Shaping a minibinder against a bacterial carrier domain

A serine stands at the start of a helix in our target, a bacterial carrier domain-containing protein, in the kind of motif where such domains usually carry their phosphopantetheine arm. Around it lie hydrophobic side chains, several acidic ones and a nearby loop. The binder is a two-helix protein of 64 residues.

Target sequence: MNLIQEKVLVVSVLNWIKERKLPPNCDAADITEEIDLVTDGVLDSMGLVDLLLFVEEQTGRPIDLITVEPKDVCVVKNLCRIALGNQLPKNTDGCEQEEHGRRDVLTAGGQV

Starting binder: NRRERERRERMNMKIIYEAVRRYRRVLRRLRREGGLSREEIEVVEAILEYLADEFLALVRALLA

The two are predicted to dock like this:
Amino acid sequence: MNLIQEKVLVVSVLNWIKERKLPPNCDAADITEEIDLVTDGVLDSMGLVDLLLFVEEQTGRPIDLITVEPKDVCVVKNLCRIALGNQLPKNTDGCEQEEHGRRDVLTAGGQV
Amino acid sequence: NRRERERRERMNMKIIYEAVRRYRRVLRRLRREGGLSREEIEVVEAILEYLADEFLALVRALLA
């Protein structure tokens, strides 16, 4: 469902961040999906806004800044999950699909 | 009222973000077409930096 898309988006975002000029205290090896872009000073103000614009362009969906937690927007993996969660508004004809999208198909007897 | 201040800050974040998105699209188009002077580009970029700084300040306020 969305784990592959989430991973692809995360890679795209990480590459996007690394293509920018990083601050002196931030090594490219430290740029992982778990980094906090604001607290660790990875992006300046324009960089943060440009990242959100990049993510919206990649997913084709707006990020709802009213409802999301700000700390989630600042962490790459959480931002990507939020952006893709807004991408799945539809309910398909499958009992295994969850509203918030991922499931993890824990349904097959508690494994997968 | 902390909850009401946070709601207002989130709304301001959204408004600023939407303004930056619109201005960057317009600026990107006009730069490609050559419709702006160097001074006009510098003014628009300064406005965008100011808005982005306000956006980040709001994010930091909500993180605290």
């Amino acid at each position: 469902m969305n784990l592959i898309q989430e991973k692809v988006l995360v890679v795209s975002v990480l590459n996007w961040i690394k293509e920018r000029k990083l601050p002196p205290n931030c090594d490219a090896a430290d740029i992982t999906e778990e980094i906090d872009l604001v607290t660790d000073g990875v992006l300046d103000s324009m960089g943060l806004v440009d990242l959100l614009l990049f993510v919206e362009e990649q997913t084709g969906r707006p990020i709802d800044l009213i409802t999301v937690e700000p700390k989630d927007v600042c962490v790459v993996k959480n931002l990507c999950r939020i952006a893709l969660g807004n991408q799945l508004p539809k309910n398909t004809d499958g009992c295994e699909q969850e509203e918030h999208g991922r499931r993890d198909v824990l349904t097959a007897g508690g494994q997968v | 009222n902390r909850r009401e201040r946070e709601r207002r800050e989130r709304m301001n974040m959204k408004i600023i973000y939407e303004a930056v998105r619109r201005y960057r699209r317009v600026l990107r188009r006009l730069r490609r077409e050559g419709g702006l002077s160097r001074e006009e580009i510098e003014v628009v970029e300064a406005i965008l930096e100011y808005l982005a700084d306000e956006f980040l300040a709001l994010v930091r306020a909500l993180l605290a």

Every structure and every change in binding here comes from computer prediction, with nothing measured at the bench. Each round makes substitutions in the parent, the best design so far, and is compared with it.

What comes of Arg10Lys + Lys14Ala, on the binder's first helix? Both old residues touch the target's Ile66, and Arg10 also meets Pro70, the Val68 backbone and, through a salt bridge, Glu69. The variant ranks higher and becomes the parent. Lys10 gives up the salt bridge but hydrogen-bonds to the backbone of both Ile66 and Val68, while Ala14 rests on Leu65 and Ile66. The helix may sit more snugly against this loop, though neither substitution can claim the credit alone.

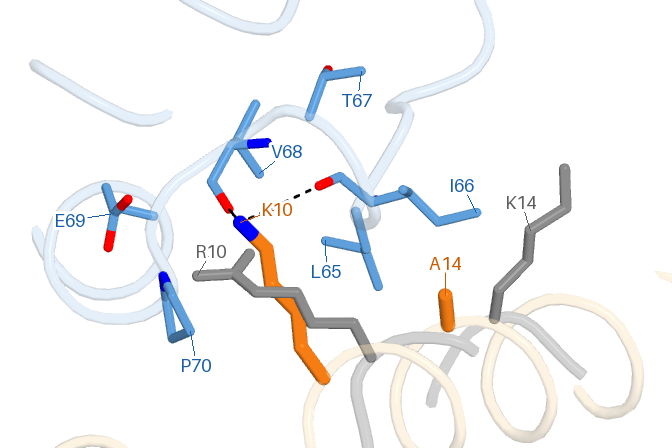
Arg10Lys + Lys14Ala beside the target's Leu65 to Pro70, with old side chains gray, new ones orange and target residues blue. Dashes in these pictures mark polar contacts in a single prediction; the text goes by what most predictions agree on, which may be fewer bonds.

How about Lys10Phe + Phe55Leu? Lys10 holds those backbone bonds, and Phe55 lies against the target's Leu48, Val49, Leu52 and Leu65. Predicted binding is far weaker, and no reliable complex emerges. Phenylalanine cannot donate side-chain hydrogen bonds and leucine covers less surface, so either could contribute.

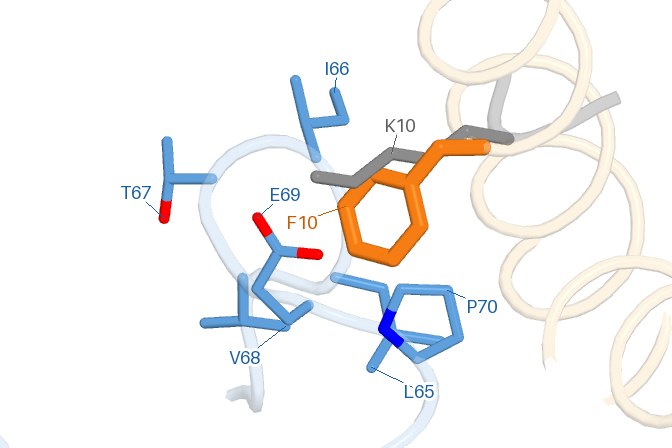
Lys10Phe by the target's Ile66, Val68 and Pro70.

What does Arg21Asn do, where the arginine leans on the target's Leu53 and forms a salt bridge with Glu56? It ranks lower. Asn21 still touches Leu53, but is short and neutral, and the lost charge pair is the likely cost.

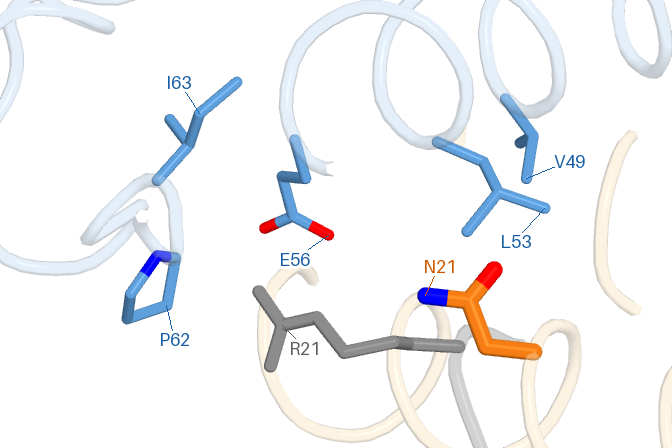
Arg21Asn near the target's Leu53 and Glu56.

And Arg21Gln + Arg60Leu, which replaces the same arginine along with one that only grazes the target's Val38? This design is predicted to bind more weakly. Gln21 keeps Leu53 and hydrogen-bonds to Glu56, and Leu60 settles against Val38. A neutral hydrogen bond may be a poor replacement for the salt bridge, although Leu60 could share the blame.

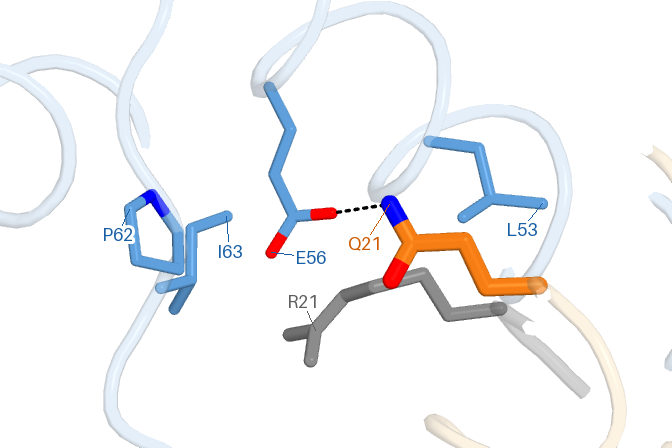
Arg21Gln with the target's Leu53 and Glu56.

Where does Met13Val + Leu63Glu lead? Met13 brushes the target's Leu65 and Pro70, while Leu63 contacts Val38 and Lys71. The pair ranks below the parent. Val13 touches Pro70; Glu63 keeps Lys71 and hydrogen-bonds to Thr39, but leaves Val38 and comes close to Asp36. Repulsion between the two acids is a plausible factor.

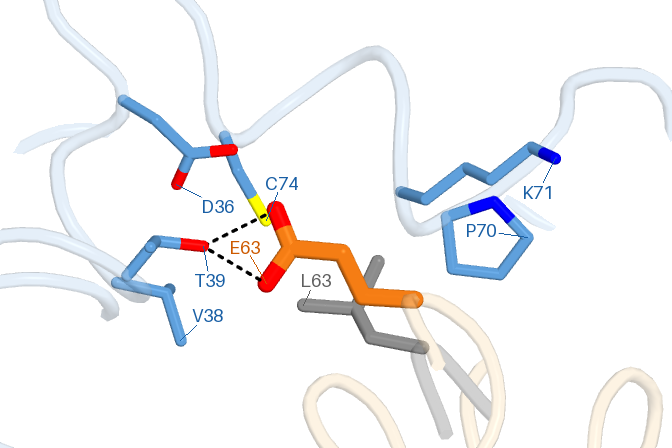
Leu63Glu among the target's Asp36, Val38, Thr39 and Lys71.

What follows from Leu56Lys, at a leucine resting on the target's Val38 and Ser45? Binding is predicted to weaken. Lys56 retains both contacts, adds the target's Leu48 and hydrogen-bonds to the Leu43 backbone. Those additions probably fail to pay for placing a charge in greasy surroundings.

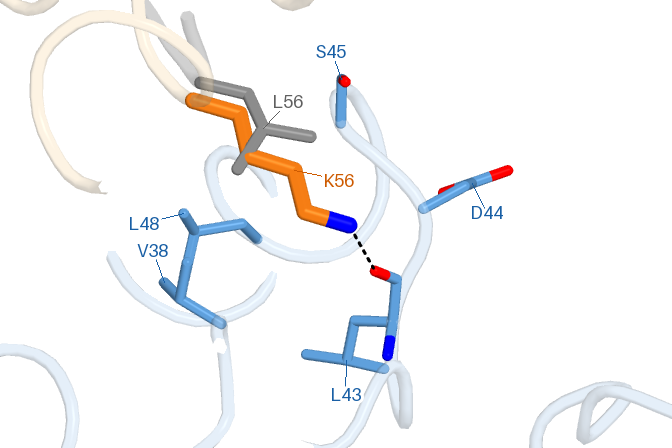
Leu56Lys beside the target's Val38, Leu43, Ser45 and Leu48.

Consider Met13Glu + Arg60Lys: what happens when both old residues lie at the fringe, Met13 by the target's Leu65 and Pro70, Arg60 by Val38? The design ranks lower. Glu13 skims Leu65 and Lys60 lies against Val38, changes too small to explain the result well.

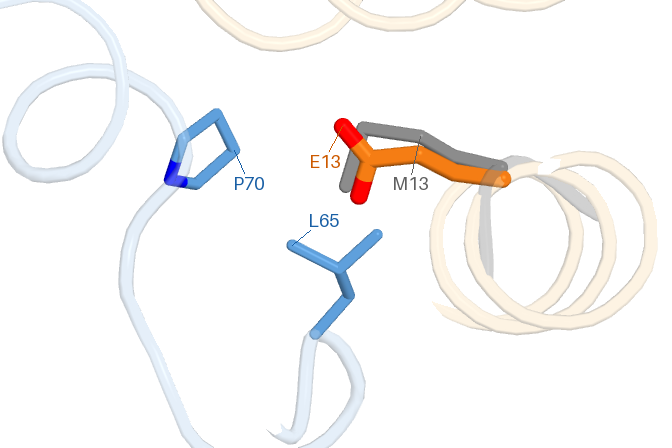
Met13Glu near the target's Leu65 and Pro70.

What of Tyr17Asn? The tyrosine touches the target's Leu52, Leu53, Glu56 and Leu65, and hydrogen-bonds to Glu56. The variant ranks far lower, with no dependable placement on the target. Asparagine has neither the ring's breadth nor its reach, which suggests that Tyr17 anchors the interface.

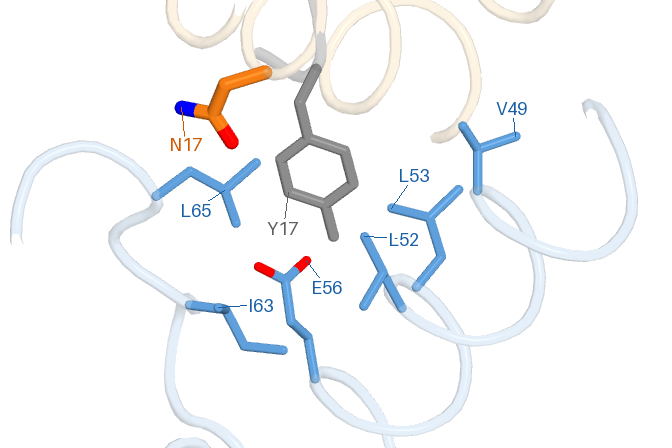
Tyr17Asn, laid onto the earlier design's pose, with the target's Leu52, Leu53, Glu56 and Leu65.

How does Leu48Met fare, on the binder's second helix, where the leucine scarcely reaches the target's Met46? It is predicted to bind more tightly and becomes the parent. Met48 packs against Met46, probably because its longer, flexible chain spans the gap. Elsewhere, the target's Val49 gains contact with Tyr17 and loses it with Ala52.

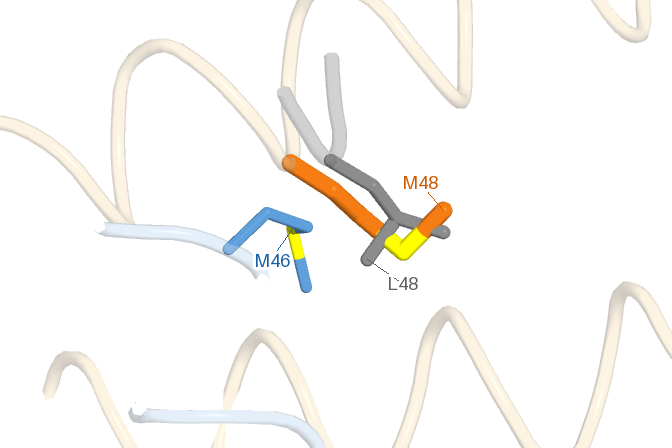
The binder's Leu48Met next to the target's Met46.

Now what about Tyr17Asn + Asp53Glu? In this parent Tyr17 also reaches the target's Val49 and bonds to the backbone of Leu52 and Leu53, while Asp53 hydrogen-bonds to Ser45. The ranking drops steeply, and the model cannot place the binder with confidence. Losing the tyrosine could account for all of that, so we learn little about Glu53.

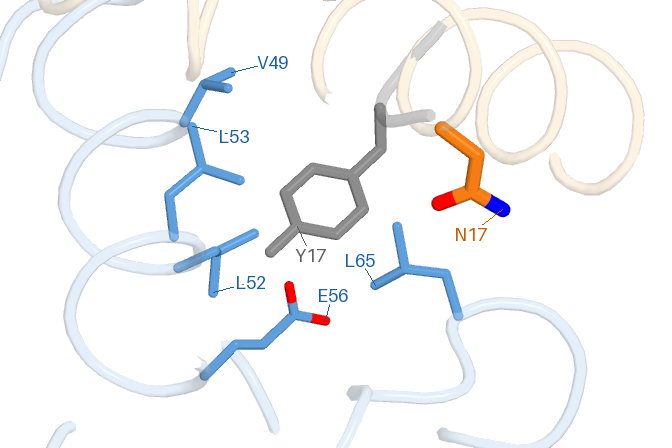
Tyr17Asn, superimposed on the earlier design's pose, near the target's Val49, Leu52, Leu53 and Glu56.

What should we expect of Leu58Tyr + Leu63Met? Leu58 has no consistent target contact, and Leu63 now touches the target's Val38, Pro70 and Lys71. Much weaker binding is predicted. Tyr58 finds no steady partner, and Met63 lets go of Pro70. Farther off, Tyr17 loses its backbone bonds and the binder's Met48 leaves Met46, hinting that the whole binder shifts.

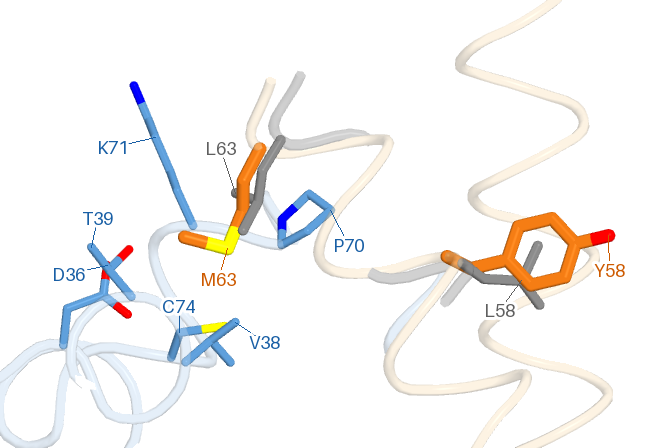
Leu63Met + Leu58Tyr, shown with the target's Val38, Pro70 and Lys71.

What does Tyr17Asn do alone in this parent, where the ring spans the target's Val49, Leu52, Leu53, Glu56 and Leu65? Again it ranks far lower, without a trustworthy pose. The binder's Met48 apparently cannot make up for the tyrosine's packing and hydrogen bonds.

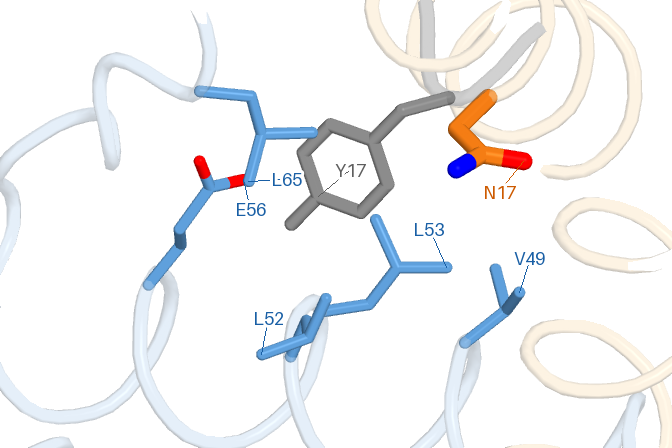
Tyr17Asn, overlaid on the earlier design's pose, with the target's Val49, Leu52, Leu53, Glu56 and Leu65.

What is the effect of Arg24Gln, given that the arginine pairs with the target's Asp50 and touches Leu53? The variant is predicted to bind more weakly. Gln24 keeps Leu53 but loses the salt bridge, a likely cost that small contacts gained elsewhere do not offset.

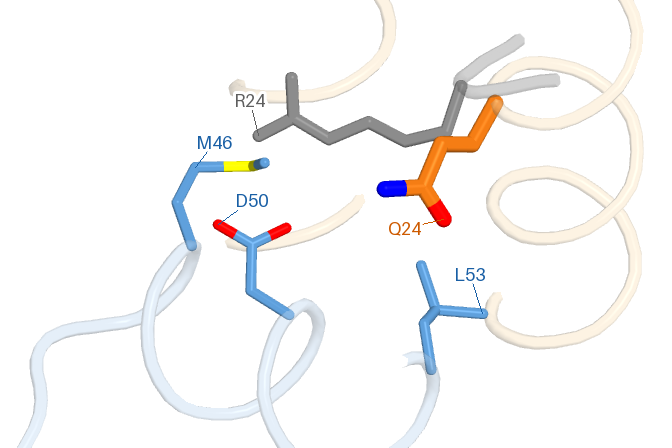
Arg24Gln by the target's Met46, Asp50 and Leu53.

How does Ala14Gly + Leu63Met turn out? Ala14 sits on the target's Ile66, and Leu63 on Val38, Pro70 and Lys71. It falls far below the parent. Gly14 loses Ile66 and only grazes Leu65, while both Met63 and Lys10 lose Pro70. Glycine also tends to loosen helices, but Met63 features in both this large drop and an earlier one, so either may be responsible.

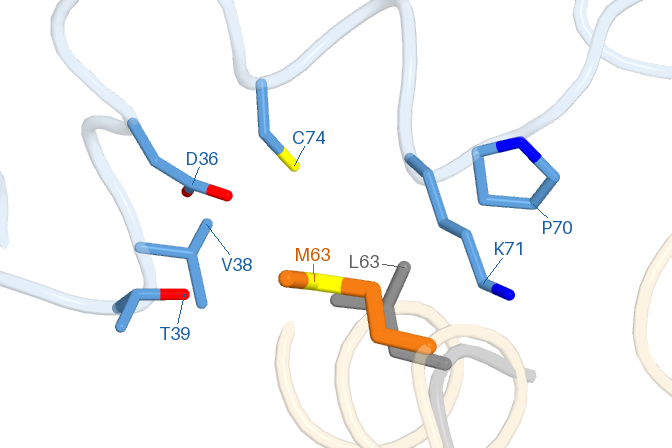
Leu63Met against the target's Val38, Pro70 and Lys71.

And what of Ala14Arg + Arg21Leu, with Ala14 on the target's Ile66 and Arg21 engaging Leu53 and Glu56? Predicted binding weakens sharply. The new residues still touch Ile66 and Leu53 respectively, but the salt bridge goes, as do Tyr17's backbone bonds and the contact between the binder's Met48 and the target's Met46. Bulk at position 14 may compound the lost charge pair.

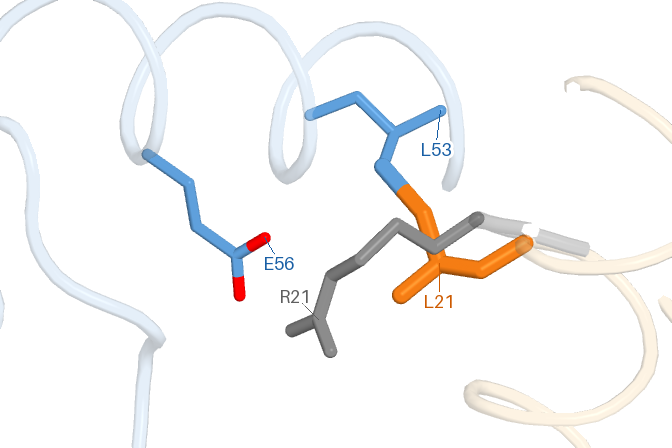
Arg21Leu beside the target's Leu53 and Glu56.

What results from Lys10Glu + Val59His? Lys10 bonds to the target's Val68 backbone and touches Pro70; Val59 just reaches Val38 and Cys74. The design ranks far lower and has no convincing bound arrangement. Glutamate cannot donate that bond and would sit near the target's Glu69, while histidine brings polarity to a hydrophobic spot. We cannot separate the two.

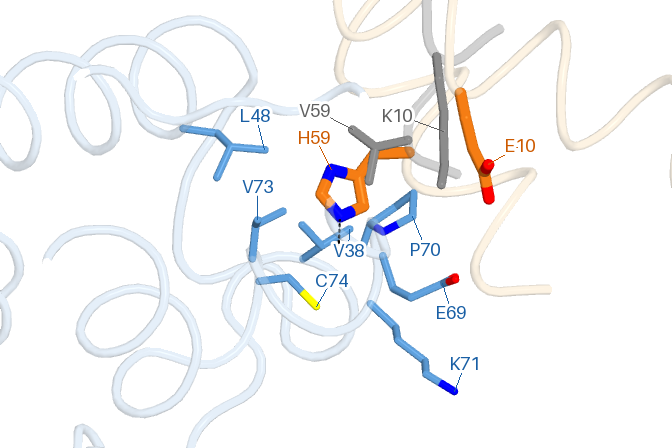
Val59His + Lys10Glu with the target's Val38, Glu69, Pro70 and Cys74.

Where does Arg28Asn + Leu63Ala leave us? Arg28 has no lasting target contact in this parent, whereas Leu63 covers the target's Val38, Pro70 and Lys71. The pair is predicted to bind more weakly. Asn28 finds no steady partner and Ala63 keeps only Lys71; Tyr17's backbone bonds and the binder's Met48 contact also go. Reduced hydrophobic cover at position 63 is a reasonable suspect.

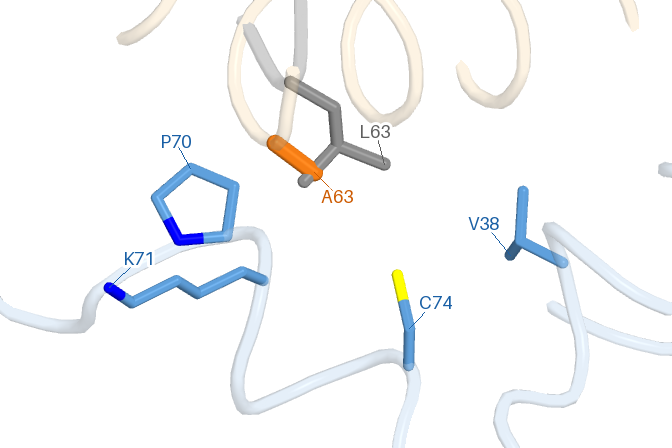
Leu63Ala near the target's Val38, Pro70 and Lys71.

What happens with Asn1Ser + Val59Phe? Asn1 has no regular contact with the target, and Val59 only skims its Val38 and Cys74. This variant ranks higher and becomes the parent. Ser1 likewise has no steady contact, but Phe59 fits among the target's Val38, Leu48, Pro70, Val73 and Cys74. Filling that hydrophobic hollow is the likelier explanation, though the substitutions are not tested apart.

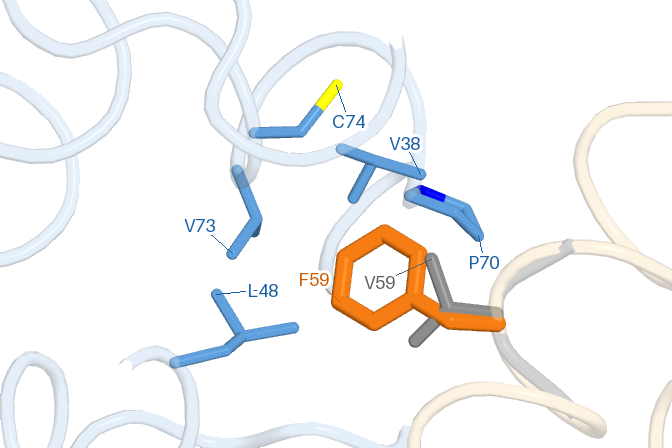
Val59Phe among the target's Val38, Leu48, Pro70, Val73 and Cys74.

How does Arg24His + Phe55Leu compare? Arg24 engages the target's Asp50 and Leu53, and Phe55 its Leu48, Val49, Leu52 and Leu65. The ranking is essentially unchanged, and the parent stays. His24 keeps only Leu53, and Leu55 just brushes Val49, Leu52 and Leu65. The contacts do not explain this tolerance well, though new ones from the binder's Met13 to Leu65 and its Glu49 to Met46 may compensate. Neither the Asp50 salt bridge nor the ring at 55 seems indispensable in this parent.

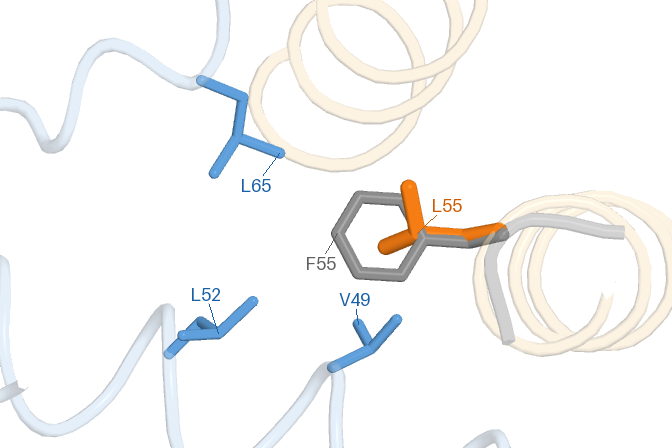
Phe55Leu, with the old binder laid onto the new pose, by the target's Val49, Leu52 and Leu65.

The best design overall carries Asn1Ser + Arg10Lys + Lys14Ala + Leu48Met + Val59Phe. It ranks far above the start, and its interface is predicted with confidence.

Final binder: SRRERERREKMNMAIIYEAVRRYRRVLRRLRREGGLSREEIEVVEAIMEYLADEFLALFRALLA

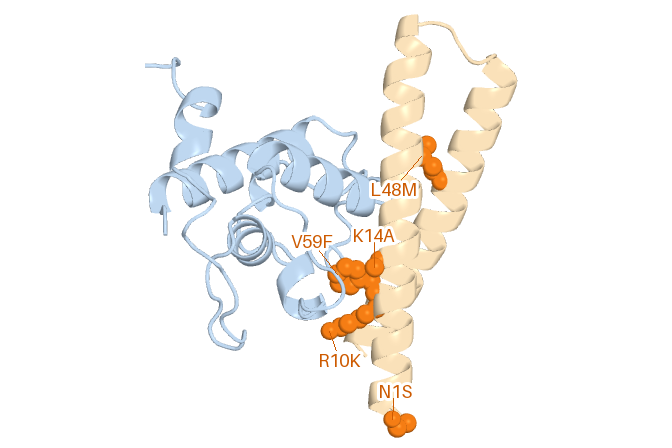
The whole final complex, with the target pale blue, the binder pale orange and side chains that differ from the start as orange spheres.

So what does this target want? The predictions favor hydrophobic packing bordered by positive charges. On the binder's first helix, Tyr17 is the clearest anchor, covering the target's Val49, Leu52, Leu53 and Leu65 and bonding to Glu56. Arg21 pairs with Glu56 too, and Arg24, less critically, with Asp50; in the final model Arg28 also reaches Glu57. Beside the target's Ile66 to Pro70 loop, the favored combination is a lysine at binder position 10 to bond with the backbone and a small alanine at 14.

On the second helix, the predictions favor methionine at 48 against the target's Met46, leucine at 56 by Val38 and Ser45, phenylalanine at 59 in the hollow by Val73 and Cys74, and leucine at 63 over Pro70. Phe55 adds hydrophobic cover, with some apparent room for change. They argue against shrinking Tyr17, neutralizing Arg21 or putting a charge at 56 and, on the weaker evidence of paired substitutions, against acids at 10 or 63, glycine or arginine at 14, and methionine or alanine at 63.